Side-chain replacements in a nanobody directed at the molybdopterin synthase sulfur carrier subunit

The target was the molybdopterin synthase sulfur carrier subunit from Glomeromycetes.

Target sequence: MSKEITILYFATARDATNVSSEKISLPSQSMSMSLKDLTDLLKKRHEKLVPVLETSLYAINMEYVECDYQSILVKEGDEVAIIPPVSGG

Starting nanobody, numbered sequentially along the chain: EVQLVESGGGLVKPGGSLRLSCAASGFTLEVYPSAWFRQAPGKEREFVSKIYRSGSTYYADSVKGRFTISRDNAKNSLYLQMNSLRAEDTAVYYCARWELYGYIAYLIWGQGTLVTVSS

Folding the sequences together gives this model.
Amino acid sequence: MSKEITILYFATARDATNVSSEKISLPSQSMSMSLKDLTDLLKKRHEKLVPVLETSLYAINMEYVECDYQSILVKEGDEVAIIPPVSGG
Amino acid sequence: EVQLVESGGGLVKPGGSLRLSCAASGFTLEVYPSAWFRQAPGKEREFVSKIYRSGSTYYADSVKGRFTISRDNAKNSLYLQMNSLRAEDTAVYYCARWELYGYIAYLIWGQGTLVTVSS
Repeated sequence: MSKEITILYFATARDATNVSSEKISLPSQSMSMSLKDLTDLLKKRHEKLVPVLETSLYAINMEYVECDYQSILVKEGDEVAIIPPVSGG
Repeated sequence: EVQLVESGGGLVKPGGSLRLSCAASGFTLEVYPSAWFRQAPGKEREFVSKIYRSGSTYYADSVKGRFTISRDNAKNSLYLQMNSLRAEDTAVYYCARWELYGYIAYLIWGQGTLVTVSS
């Protein structure tokens, strides 16, 4: 049994990471991590994602995030989508 | 018709202040995340600040501590208070709102207001 969350990369976030999805393991003996800590981890893993995240919205299990990242927790099995605005609409 | 109309731009000396306004019509502003962007001559449009539905705020590093985004829900308006202005802040400032369709997001833009910071 692994404690993982799934990250989905849309639009320019997919371009920045070169993948459409990724599994992230929770820290040892942790039940969750904050969305802020997840964001910091993704920035370190994917340097090109840094400017993309600034204009992106997050959705967790298909619900858009509506408060600051420190108060949002992600847990095992959660699906976190990174949704930058599309251009040329 | 959904519209965002910016105002309050002008000429100001370095170290000065301006307050930009963005009047929203055709929708309720607080229902969506909103933002300010800016575009300096010869450069790409860049993010300045955003405010979530909850009222939580986020700022680009270049403006943090100098600019304040706020929303007045009764007036259906977004504001940007700009203090300690620098020549580098010279740009056309745009109000924007996210438009969301599932996992697809677009920005809806205002027409912009010019801010010139010069001696």

All structures and binding effects below were model predictions, and experiments might show otherwise.

(1) The first candidate carried L107V in CDR3, and the starting design, as incumbent, was predicted to remain by far the better binder. L107 had rested against target P85, whereas the valine variant could not be placed reliably on the target. Valine is shorter and branches closer to the backbone, so it may have fitted less well or disturbed the loop.

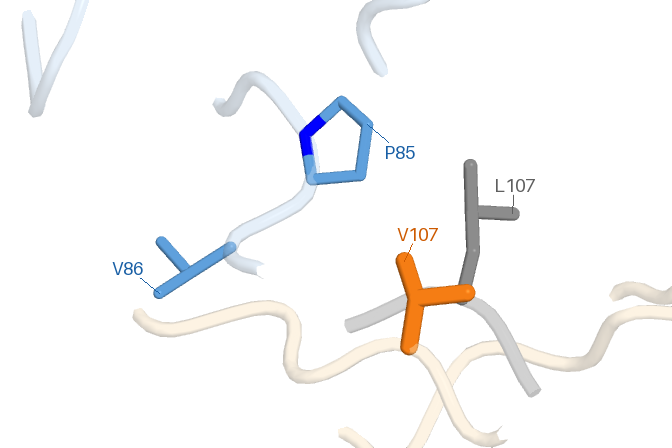
L107V beside target P85 and V86, with the old side chain in gray, the new one in orange and target residues in blue. Here and below, any dashes link polar atoms that lie close in one sampled model; some don't hold up in repeat predictions, and the text doesn't count them.

(2) Relative to the incumbent, R53F in CDR2 was predicted to disfavor complex formation. Binder R53 had packed against target E66 and formed a salt bridge with it. Phenylalanine kept only the packing, while binder W98 gained packing and a hydrogen bond at target T55. An aromatic ring was plausibly a poor neighbor for the acidic E66, and the replacement was dropped.

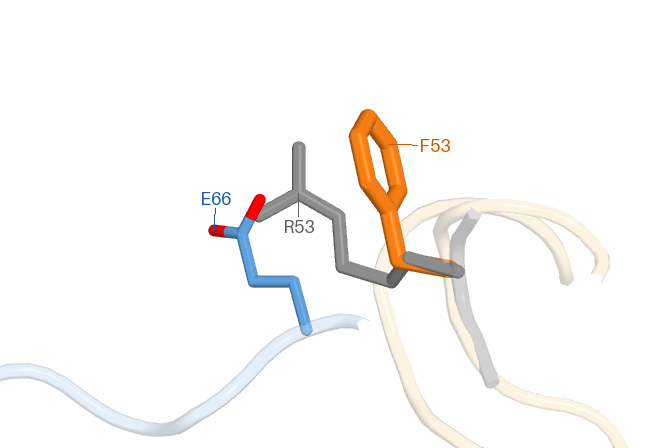
R53F beside target E66.

(3) Carrying P33S in CDR1 and S54D in CDR2, the binder was impaired in modelled binding, and neither replacement was kept. Position 33 lost its marginal contact with target L57. Binder S54 had hydrogen-bonded to the backbone of target E66, whereas aspartate lay against target C67. Binder W98 again picked up target T55. A negative charge near target E66 and D68 may have been unfavorable, but the two replacements were not tested separately.

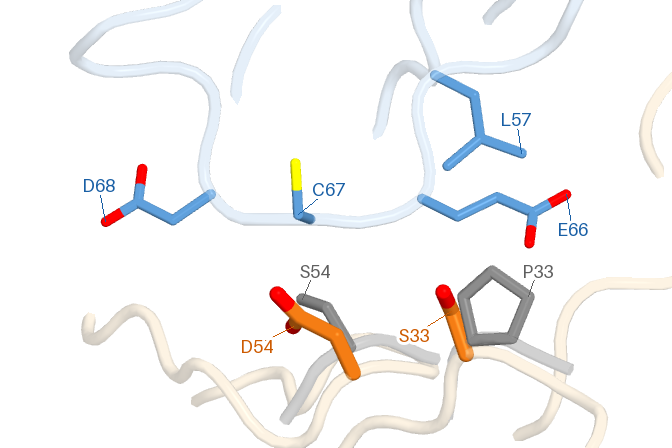
P33S and S54D with target L57, E66, C67 and D68.

(4) Predicted affinity for the CDR2 variant Y52W went down, leaving the incumbent in place. Binder Y52 had formed a hydrogen bond with target Y69. Tryptophan exchanged this for packing against target L57, E66 and C67, and binder W98 gained a hydrogen bond to the target T55 backbone. Broader contact thus brought no net benefit, perhaps because the indole was too bulky for this site.

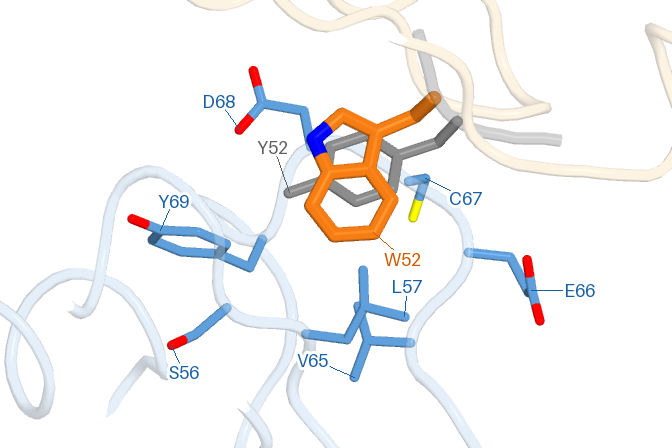
Y52W among target residues including L57, E66, C67 and Y69.

(5) Against a candidate with W98R in CDR3, the incumbent was expected to be much the stronger binder and was retained. Binder W98 had covered L57 on a target strand, and with arginine no dependable model of the complex emerged. Setting a charged group against this hydrophobic side chain was a likely cause.

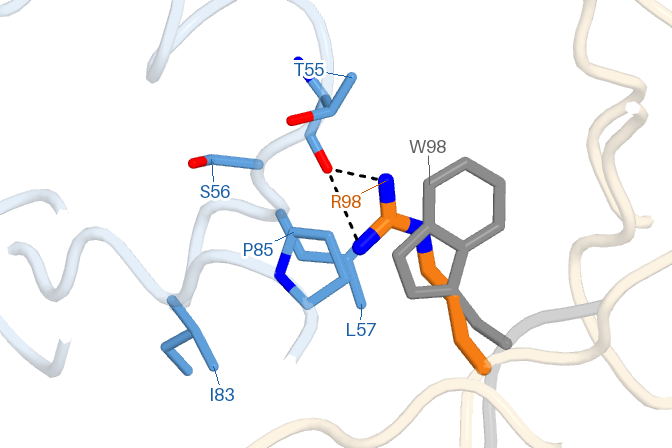
W98R with target T55, S56, L57, I83 and P85.

(6) Compared with the incumbent, K50Q in CDR2 strongly disfavored complex formation in the calculations and was discarded. Binder K50 had donated hydrogen bonds to the backbone of target E54 and S56, near the end of a helix. The variant's binding orientation was uncertain. Glutamine, being shorter and neutral, probably could not engage those carbonyls as the lysine ammonium group had.

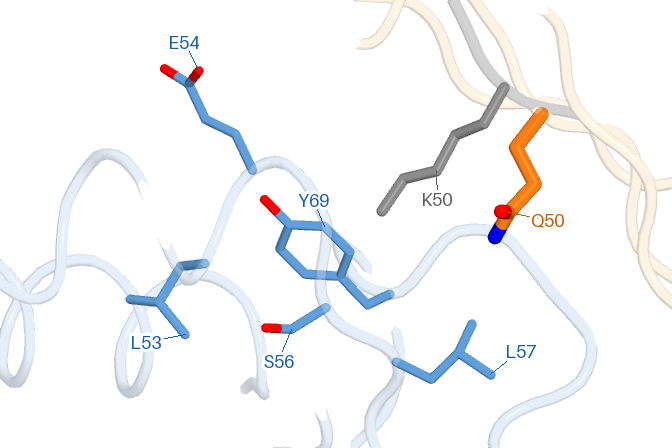
K50Q with target L53, E54, S56, L57 and Y69.

(7) With W98F and I104W, both in CDR3, the binder was weaker than the incumbent in predicted binding, and the pair was set aside. F98 kept the contact with target L57 and added P85, while W104, like isoleucine, only grazed target Y64, I83 and V86. Binder R53 and S54 gained contacts with target E66, but K50 lost its hydrogen bond to the target E54 backbone. That loss may have mattered, although it could not be assigned to either replacement.

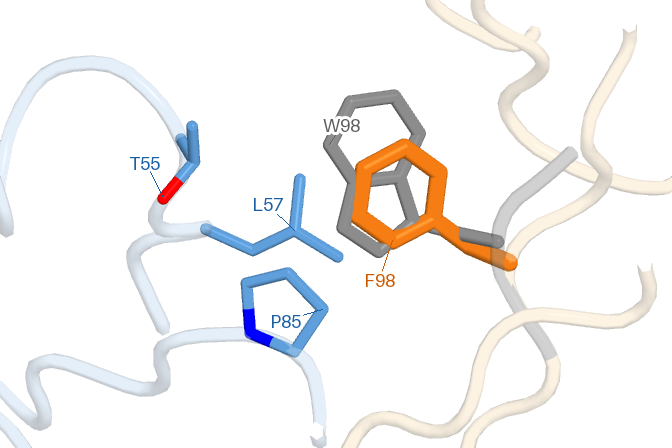
W98F with target T55, L57 and P85.

(8) Computed affinity for the candidate combining W98Y and L100Y in CDR3 went up, and it became the incumbent. Where tryptophan had packed against target L57, Y98 lay against T55, L57 and P85 and hydrogen-bonded to the T55 backbone. Y100 retained the leucine's partners, target L57 and Y64. Tyrosine offers a ring for nonpolar surfaces and a hydroxyl for exposed backbone, which may have suited position 98, but either replacement could have supplied the gain.

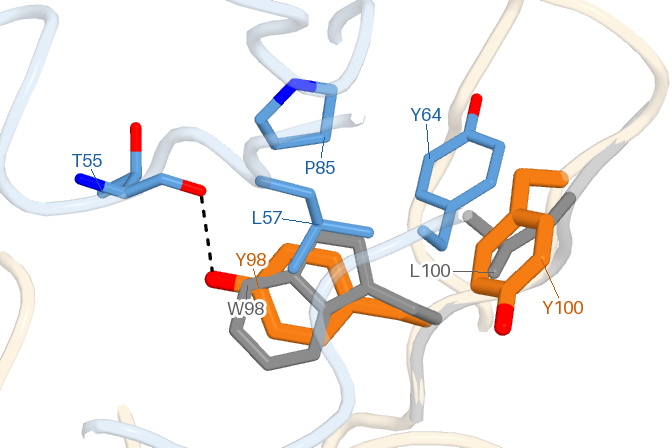
W98Y and L100Y with target T55, L57, Y64 and P85.

(9) When Y103I was introduced into CDR3, the incumbent was predicted to stay the better binder, so tyrosine was kept. Binder Y103 had spanned a hydrophobic patch formed by target F10, M62, A81 and I83, of which isoleucine reached only F10. Hydrophobicity alone was apparently insufficient without the length and breadth of the ring.

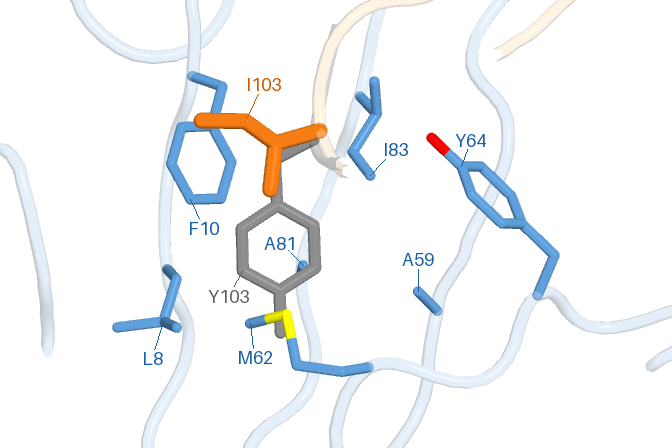
Y103I among target residues including F10, M62, A81 and I83.

(10) Relative to the incumbent, Y52L was predicted to favor complex formation, and it was carried forward. In the incumbent, binder Y52 had packed against target E66, C67 and D68, whereas leucine contacted E66 and Y69. Binder K50 gained a hydrogen bond to target Y69, and binder Y58 gave up packing on target E54 while forming hydrogen bonds to D68 and the Y69 backbone. Taken with the result for tryptophan, this suggested that a smaller side chain let its neighbors settle against the target.

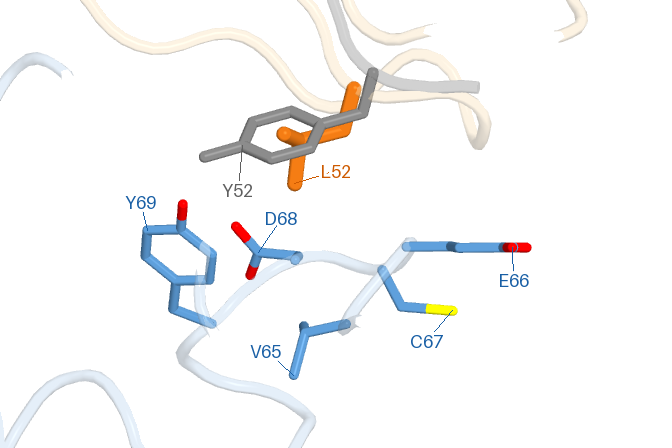
Y52L with target V65, E66, C67, D68 and Y69.

(11) Carrying Y106T in CDR3, the binder was essentially unchanged in modelled binding, and the incumbent stood. Binder Y106 had leaned on target V86, while threonine only brushed P85 and V86. The ring's packing therefore seemed to contribute little.

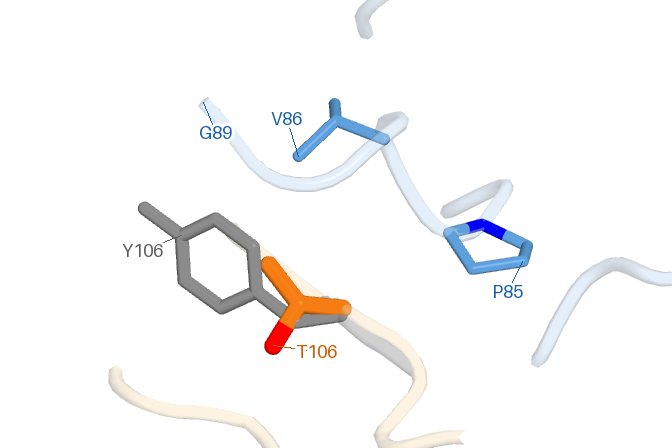
Y106T with target P85, V86 and G89.

(12) Predicted affinity for the variant with P33Y and Y98N fell sharply, and both were dropped. In the incumbent, binder P33 had packed against target L57, and Y98 had engaged T55, L57 and P85. The candidate yielded no trustworthy bound structure. Asparagine may have left the nonpolar surface uncovered, or tyrosine at position 33 may have crowded it, and the two effects could not be distinguished.

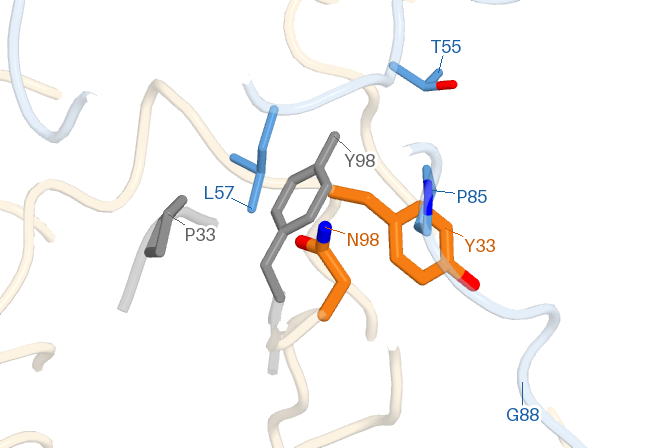
P33Y and Y98N with target T55, L57, P85 and G88.

(13) With R53Q, the candidate was predicted to outperform the incumbent as a binder, and took its place. Glutamine preserved the packing against target E66 but gave up the salt bridge, so the contacts did not explain the gain. The charge pair was evidently dispensable, and the contrast with phenylalanine hinted that polarity mattered more than charge.

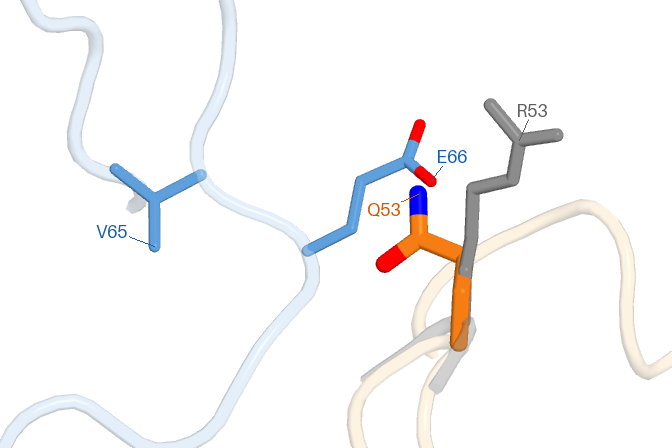
R53Q beside target V65 and E66.

(14) Compared with the incumbent, K50Y in CDR2 together with G102I in CDR3 greatly disfavored the modelled complex, and neither was retained. Y50 kept a hydrogen bond and packing with target Y69 but lost the bonds to the target E54 and S56 backbone. I102 touched target M62 but lacked the glycine's backbone hydrogen bond to target Y64. Binder Y101 bonded to Y64 instead, and binder L52 and Y103 reached target C67 and L8, respectively. These additions did not compensate. Loss of the lysine was a plausible cause given K50Q, although a branched residue at position 102 may also have strained the loop.

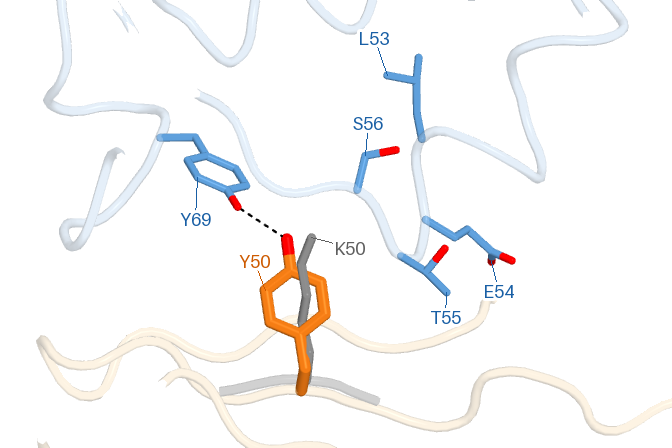
K50Y with target L53, E54, T55, S56 and Y69.

(15) Bearing Q53N and L107V, the binder was severely impaired in predicted binding, and the incumbent remained. Both side chains became shorter, yet N53 still met target E66 and V107 still met target P85, leaving the decline unexplained by contacts. L107V alone had been very damaging in the starting design, which made it the likelier cause. The effect of Q53N alone was unknown.

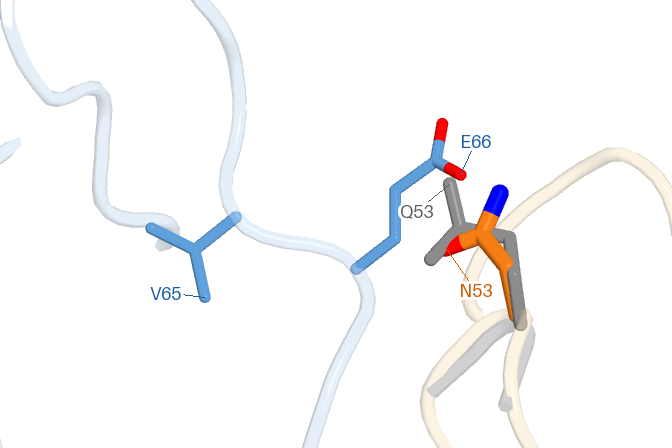
Q53N beside target V65 and E66.

(16) Expected affinity for the candidate with K50S and Y106P dropped steeply, and it was not adopted. Binder K50 had bonded to target E54, S56 and Y69, and Y106 had rested on target V86, but no convincing arrangement was found for the variant. Serine was probably too short to replace lysine. Proline may also have distorted the backbone beside binder A105, which had hydrogen-bonded to the V86 backbone.

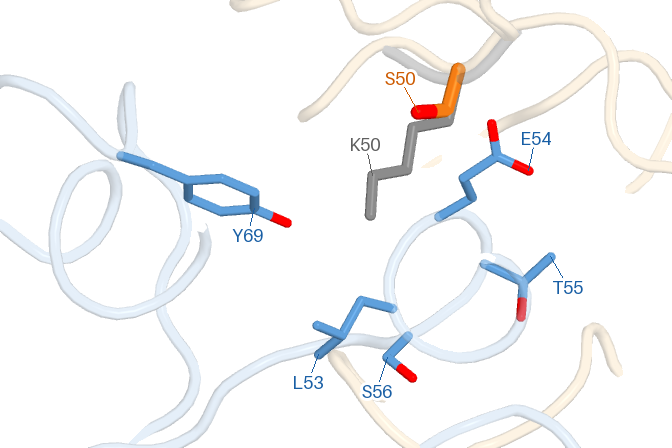
K50S, with the variant laid onto the earlier design's pose, beside target L53, E54, T55, S56 and Y69.

The best design overall was candidate 13, which carried Y52L, R53Q, W98Y and L100Y. It was predicted to bind far better than the starting nanobody, and its interface was modelled with confidence.

Final sequence: EVQLVESGGGLVKPGGSLRLSCAASGFTLEVYPSAWFRQAPGKEREFVSKILQSGSTYYADSVKGRFTISRDNAKNSLYLQMNSLRAEDTAVYYCARYEYYGYIAYLIWGQGTLVTVSS

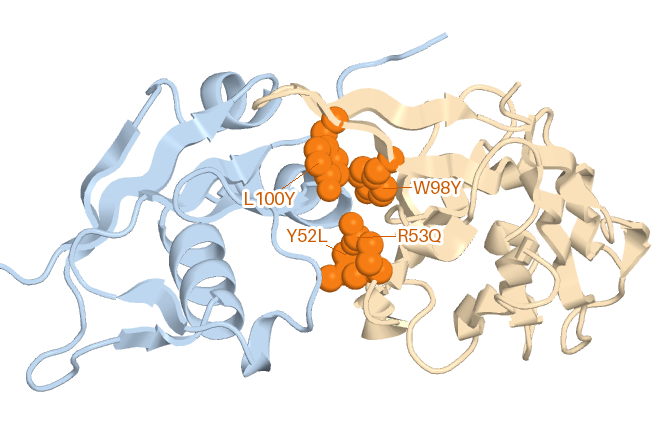
The whole final complex, with the target in pale blue, the binder in pale orange and side chains that differ from the start as orange spheres.

In CDR3, the predictions favored aromatic and hydrophobic side chains over the target's nonpolar surface. Binder Y98 and Y100, beneficial as a pair, covered target T55, L57, Y64 and P85, while Y103 spanned target F10, M62, A81 and I83, and L107 met P85. Binder G102 and A105 supplied backbone hydrogen bonds to target Y64 and V86, and position 106 tolerated threonine. Framework F37 and F47, never varied, lay against the target helix bearing E54 and T55.

In CDR2, the predictions favored lysine at position 50 for the backbone of target E54 and S56, leucine over larger rings at 52, and glutamine over arginine or phenylalanine at 53. Binder S54, S56 and Y58 provided hydrogen bonds along target E66 to Y69. The predictions argued against replacing K50, placing arginine at 98 or shortening the side chains at 103 and 107. Aspartate at 54, isoleucine at 102, proline at 106 and replacements of P33 were also suspect, although each was seen only alongside a second replacement.